# Fitting a minibinder to a strand and helix of a DUF695 protein

The binder covers a patch where a β-strand runs beside an α-helix, offering both backbone hydrogen bonds and nonpolar side chains. This surface belongs to a DUF695 domain-containing protein from Barnesiellaceae.

Target sequence: MFSNEWFAGESESDKGRIITRGRMFAENGNVSGAFRTRAEMQWKYKGETDGMPSADETEVIDRIMNLLTESLERSNIAILTAIHIGGRQALYVYYTQELQAFSGKVNELLGKLPSLPIQIGATEDPDWTDYKQMLKKFGINH

Starting minibinder: SFIRFYQGGQSVAFDVDELEEGKTYEAYNDDEDDDYILYAEAEFYKDDNGKWRVKSLLQMFVPK

All structures and outcomes here are computed, with no affinity measurements behind them.

The 64-residue binder pairs its fifth strand with the target's Ile120, Ala122 and Glu124. Its first strand and the following loop lie along the target helix, from Leu99 to Asn107. Each variant is built from and compared with the working design, the best so far.

## 1. Y6Q/Q59F

On the binder's first strand, Tyr6 rests against target Asn107 and makes a backbone hydrogen bond to Ser103. On its fifth, Gln59 pairs backbones with target Ile120. The double replacement ranks worse. No reliable bound structure emerges, and neither change can be singled out.

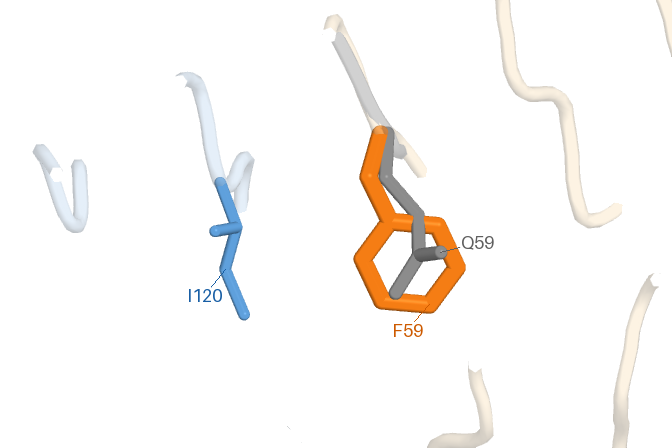
Q59F near target Ile120, with the old side chain gray, the new one orange and target residues blue. The close-ups each come from a single predicted structure, whose polar contacts are dashed; the text follows the consensus of the predictions, so the two can differ.

## 2. Q59W

Tryptophan alone replaces Gln59, the backbone partner of target Ile120. Predicted affinity falls. The binder's placement is uncertain, but the large ring may fit poorly where the strands meet.

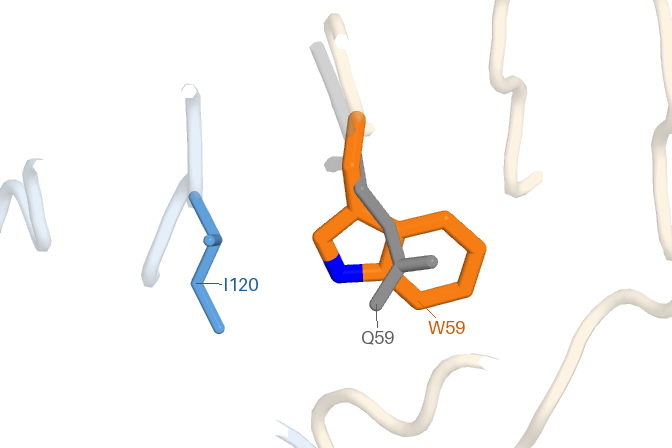
Q59W beside target Ile120.

## 3. Y6F

This replacement removes the hydroxyl from Tyr6, which touches target Ser103 and Asn107. The ranking hardly moves, so tyrosine stays. Phe6 preserves both contacts, suggesting that the hydroxyl contributes little.

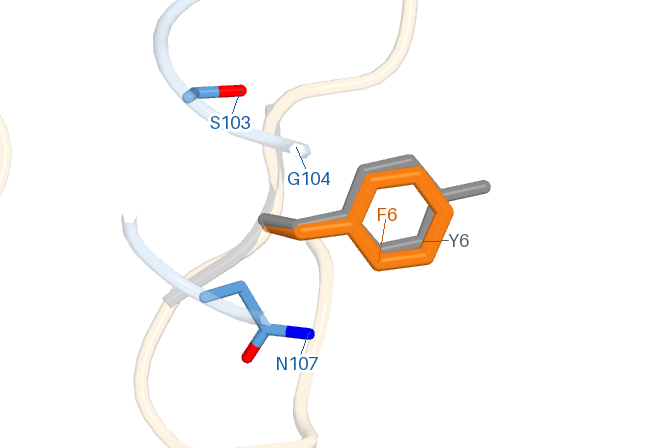
Y6F with target Ser103, Gly104 and Asn107.

## 4. Q59H

Gln59, opposite target Ile120, becomes histidine. The result is a poorer predicted binder, without a dependable pose. Since histidine is much smaller than tryptophan, ring shape may matter as well as bulk.

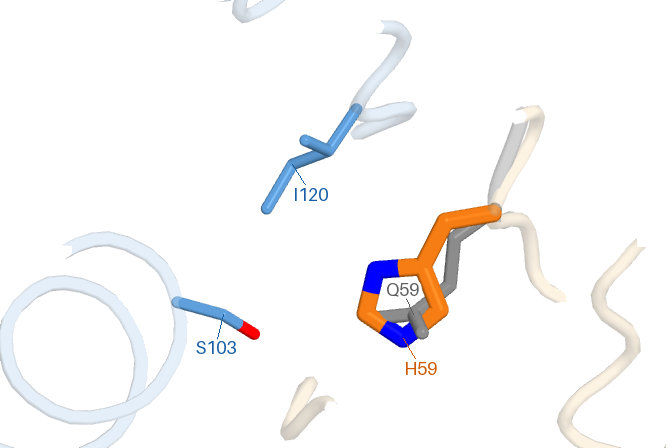
Q59H near target Ser103 and Ile120.

## 5. Q7I/Q59L

Two binder glutamines become nonpolar: first-strand Gln7, which hydrogen-bonds to the backbone of target Ile118, and Gln59, paired with target Ile120. Predicted affinity rises, and this becomes the working design.

Ile7 lies against target Ile118 and Ile120, while Leu59 keeps the backbone bond and adds packing against Ile120. Binder Phe5 and Leu58 ease away from target Ser103 and Gln119, respectively. Covering Ile120 with hydrocarbon from both strands probably outweighs these losses, though the credit cannot be divided between the replacements.

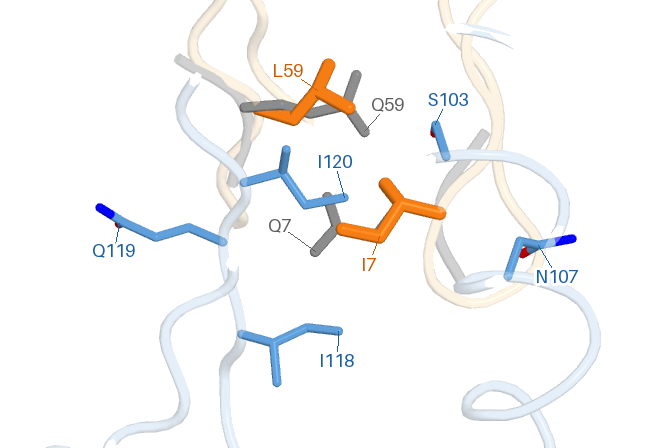
Q7I/Q59L with target Ile118, Gln119 and Ile120.

## 6. R4I/I7F/L58T/L59I

Binder Arg4 makes a backbone hydrogen bond to target Gln100, Ile7 and Leu59 both touch target Ile120, and Leu58 only grazes the target strand. Replacing all four is strongly disfavored by the calculation. With no trustworthy pose, crowding around Ile120 is just one possible cause.

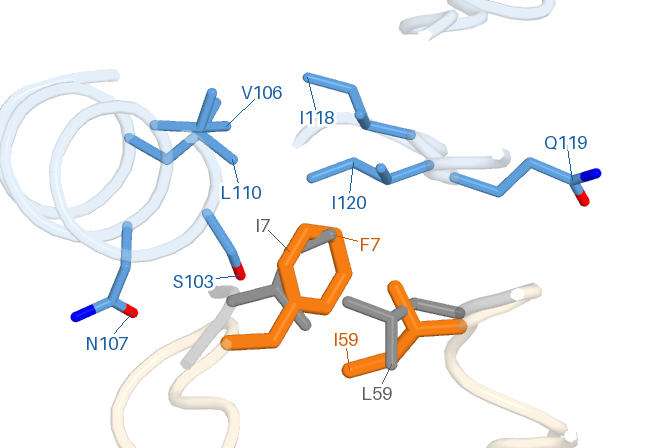
I7F and L59I near target Val106, Ile118 and Ile120.

## 7. Y6H/I7L/V54P/L57A

Tyr6 touches target Ser103 and Asn107, and Ile7 covers target Ile118 and Ile120. On the binder's fifth strand, Val54 and Leu57 both lean on target Leu99. The variant ranks far better, and all four replacements carry forward.

Leu7 now spans target Val106 and Ile120, linking helix and strand. His6 and Pro54 retain their predecessors' contacts, while Ala57 gives up Leu99 but still pairs with target Ala122. Elsewhere, binder Lys51 gains a salt bridge to target Glu98, Leu58 again meets target Gln119, and Arg4 loses its hydrogen bond. Leucine may fit the nonpolar patch better, and proline may stiffen the backbone, but neither effect is isolated.

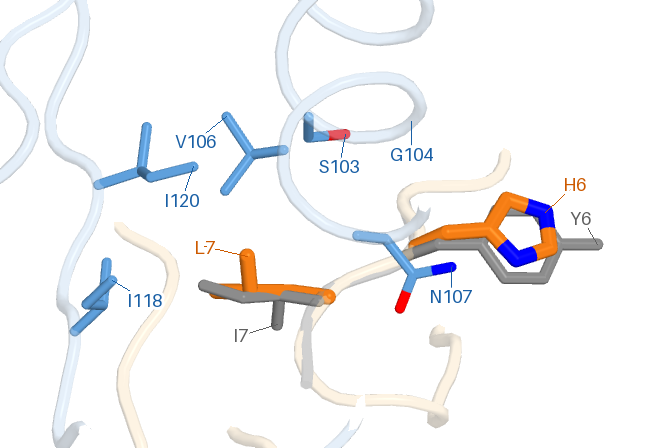
I7L and Y6H with target Ser103, Val106, Asn107 and Ile120.

## 8. L7S/G8T/K55H/A57Y

Leu7 sits against target Val106 and Ile120. Binder Gly8, Lys55 and Ala57 make backbone hydrogen bonds to target Asn107, Glu124 and Ala122, respectively. Predicted affinity is far lower, and the binder cannot be placed reliably. Serine may sacrifice nonpolar packing, or tyrosine may obstruct strand pairing.

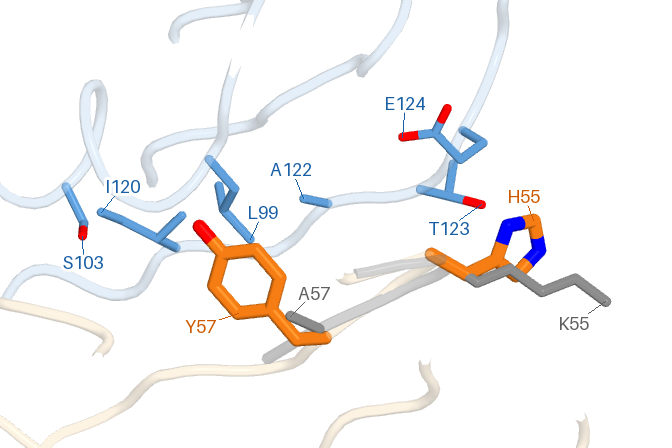
A57Y and K55H laid onto the earlier design's pose, near target Leu99, Ala122 and Glu124.

## 9. R4T

Threonine replaces first-strand Arg4, which now only brushes target Gln100. Predicted affinity is about the same, and arginine stays. Thr4 is just as peripheral, which probably explains why length and charge matter little here.

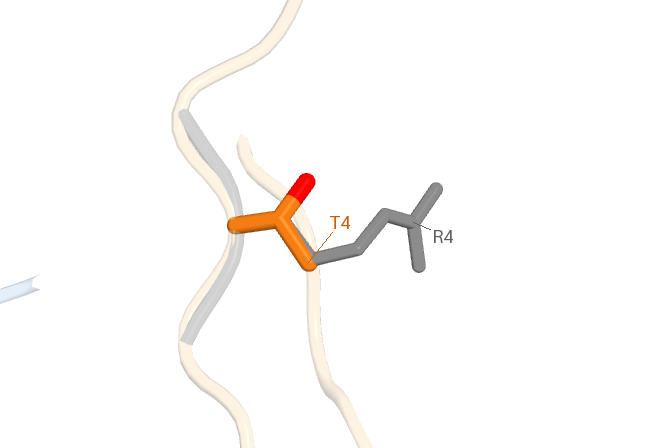
R4T, with no target residue close enough to draw.

## 10. I3F/Y45K/L58I/L59E

Ile3 touches target Gln100, and Tyr45, on the binder's fourth strand, hydrogen-bonds to target Glu124. Binder Leu58 and Leu59 rest on target Gln119 and Ile120. This combination ranks far worse and yields no credible pose. Placing a charged glutamate against nonpolar Ile120 could be costly, although the other replacements may contribute.

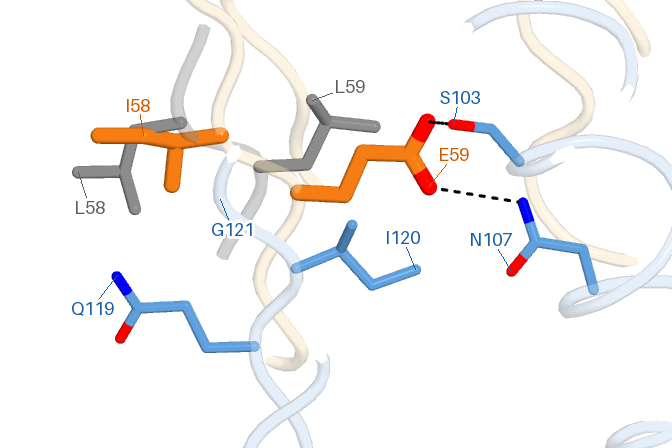
L59E and L58I beside target Gln119, Ile120 and Gly121.

## 11. N29P

Asn29, in a binder loop with no steady target contact, becomes proline. The calculation favors the change, and it joins the working design.

Pro29 makes no steady contact either, and the salt bridge from binder Lys51 to target Glu98 disappears, so the contacts do not explain the gain. Proline restricts backbone motion and might steady the loop.

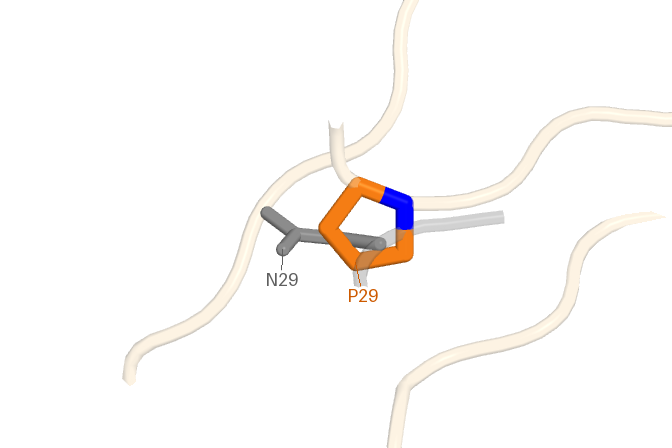
N29P, with no target residue near enough to show.

## 12. H6L/L7D/P29L/L58T

His6 touches target Ser103 and Asn107, Leu7 spans target Val106 and Ile120, and Leu58 meets target Gln119. All three change, along with the binder's loop proline. The result is a much poorer predicted binder with an unresolved pose. Aspartate at the nonpolar patch is a plausible cause, but this variant cannot separate the effects.

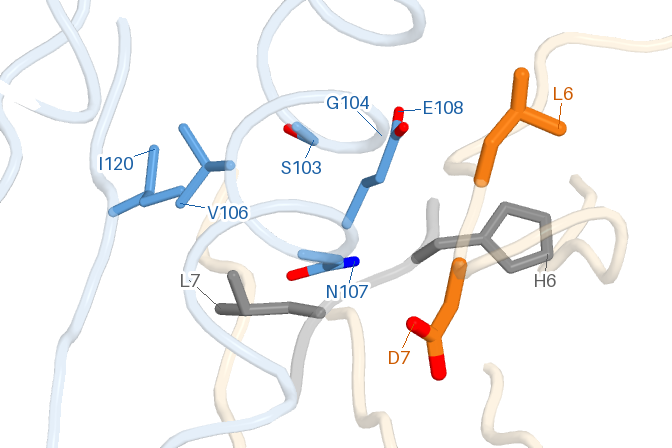
H6L and L7D near target Ser103, Val106, Asn107 and Ile120.

## 13. L7D

Here aspartate alone replaces Leu7, the residue covering target Val106 and Ile120. Predicted affinity falls sharply.

Asp7 lies against target Asn107 instead, and binder His6 and Gly9 lose their backbone bonds to the helix. New contacts from binder Tyr45, Leu59 and Phe61 to target Arg36, Leu99 and Leu110 do not compensate. Taking a charge out of water is expensive, which likely keeps aspartate off the patch that leucine fills.

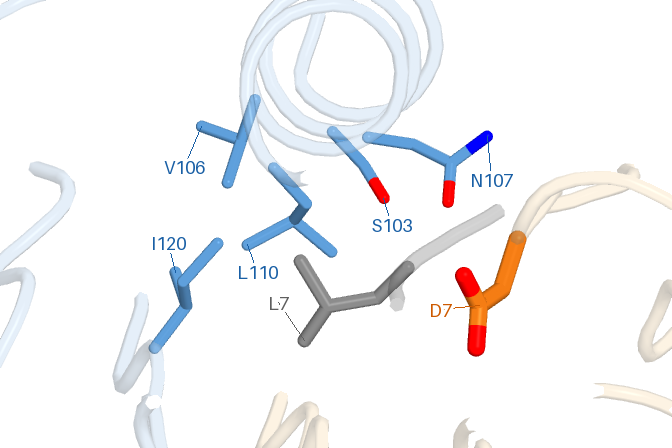
L7D with target Val106, Asn107, Leu110 and Ile120.

## 14. H6I

His6 rests on target Asn107 and bonds through its backbone to Ser103. With isoleucine there, the variant ranks about level, and histidine is kept. Both contacts survive, so a ring appears unnecessary.

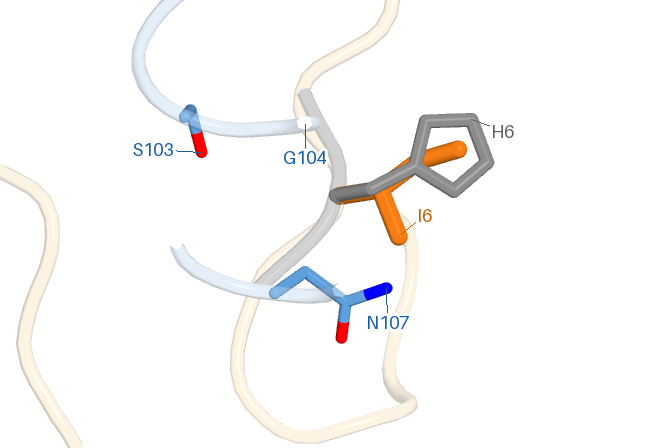
H6I beside target Ser103, Gly104 and Asn107.

## 15. H6L

Leucine takes the place of His6 against target Ser103 and Asn107. The calculation shows no clear preference, leaving the working design unchanged. Leu6 makes the same contacts, and the tolerance probably reflects a hydrogen bond that comes from the backbone.

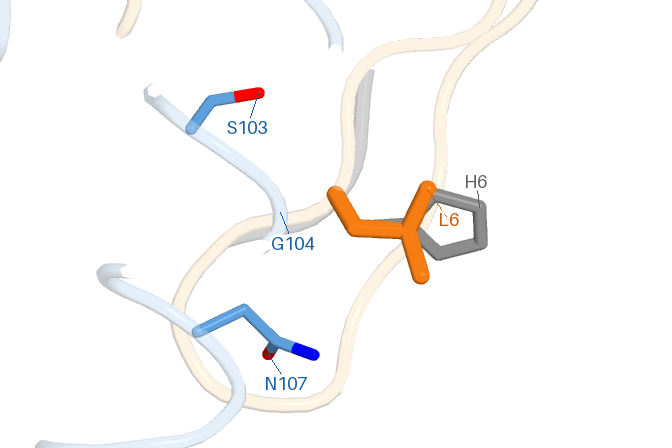
H6L beside target Ser103, Gly104 and Asn107.

## 16. G8L

Loop residue Gly8, whose backbone bonds to target Asn107, gains a leucine side chain. Predicted affinity is lower.

Leu8 keeps the bond and reaches target Leu110 and Ile118, while binder Leu58 loses its packing against target Gln119. Glycine adopts backbone angles that other residues find difficult, so loop strain may outweigh the added contact.

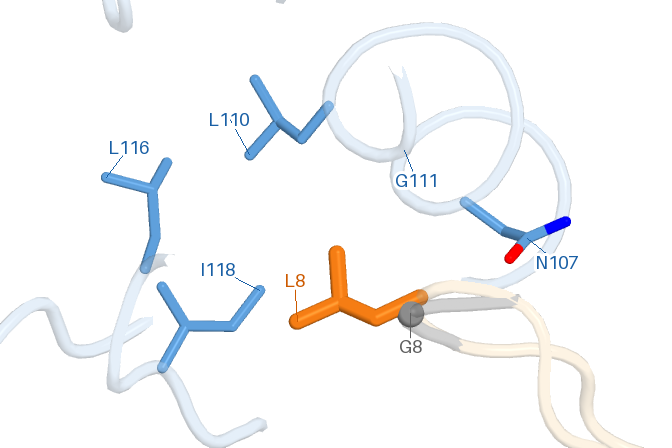
G8L near target Asn107, Leu110 and Ile118.

## 17. F5Q

Glutamine replaces first-strand Phe5, which lies over target Leu99 and Gln100. The variant ranks far worse.

Gln5 still touches Gln100 and hydrogen-bonds to target Ser103, but leaves Leu99. The binder shifts, and its Ile3, His6 and Ser56 each lose a contact. The phenyl ring seems to provide a nonpolar anchor that the new hydrogen bond cannot replace.

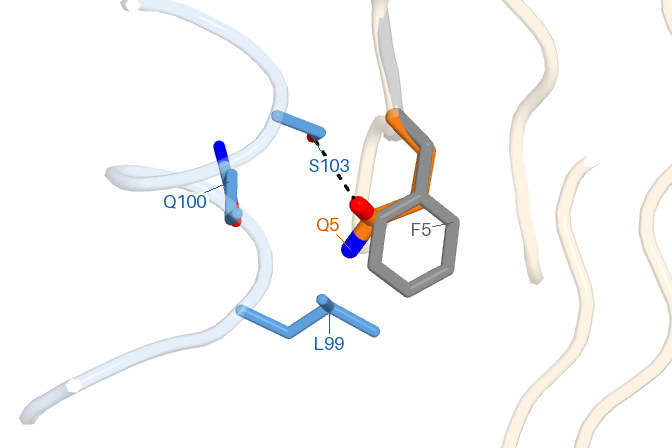
F5Q with target Leu99, Gln100 and Ser103.

## 18. R4K/F5V/L59F/F61Y

Phe5 covers target Leu99 and Gln100, and Leu59 holds target Ile120. Binder Arg4 and Phe61 merely skim target Gln100 and Ile118. The calculation strongly disfavors this set and finds no reliable pose. Shrinking Phe5 or putting a ring at position 59 could be responsible, in line with earlier variants.

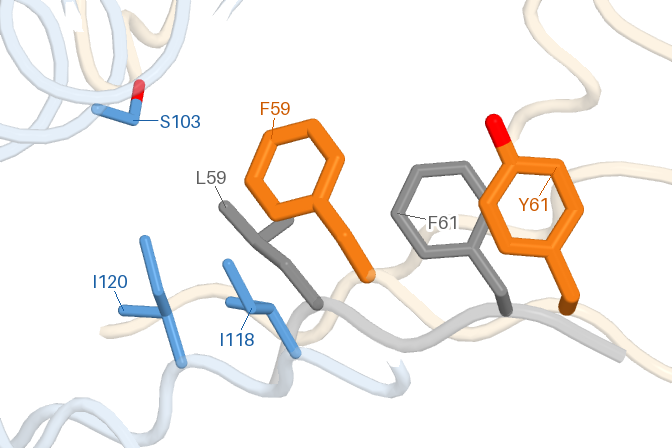
L59F and F61Y laid onto the earlier design's pose, near target Ser103, Ile118 and Ile120.

## What this target wants

The best design is variant 11, which carries Y6H/Q7L/N29P/V54P/L57A/Q59L. It ranks far better than the start and has a confidently predicted interface.

Final sequence: SFIRFHLGGQSVAFDVDELEEGKTYEAYPDDEDDDYILYAEAEFYKDDNGKWRPKSALLMFVPK

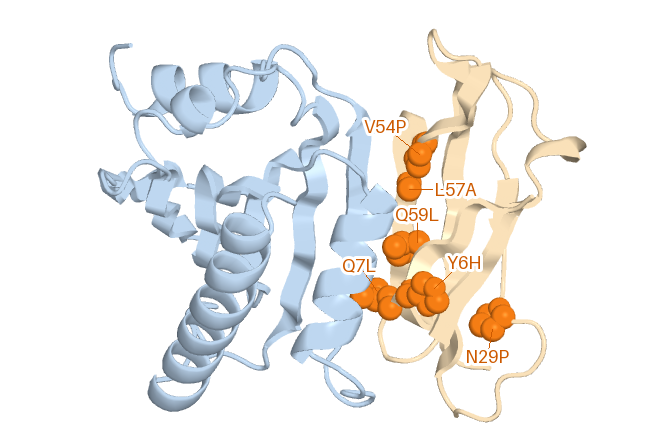
The final complex, with the target pale blue, the binder pale orange and side chains that differ from the start as orange spheres.

The predictions favor a binder that extends the target's sheet and covers the nonpolar surface beside it. Binder positions 55, 57 and 59 pair with target Glu124, Ala122 and Ile120, while the backbone at positions 6, 8 and 9 holds the helix through Ser103 and Asn107.

The favored side chains are nonpolar and well fitted: Phe5 on target Leu99, Leu7 across target Val106 and Ile120, and Leu59 on Ile120. Glycine is preferred to leucine at position 8, and proline to asparagine at position 29, away from the interface. Pro54, Ala57 and Leu59 have support only in combination with other replacements. Position 6 accepts varied side chains, and position 4 tolerates threonine.

The predictions argue against a negative charge at position 7, a polar substitute for Phe5 and rings at position 59. They also caution against chasing new contacts that come at the expense of existing packing and backbone bonds.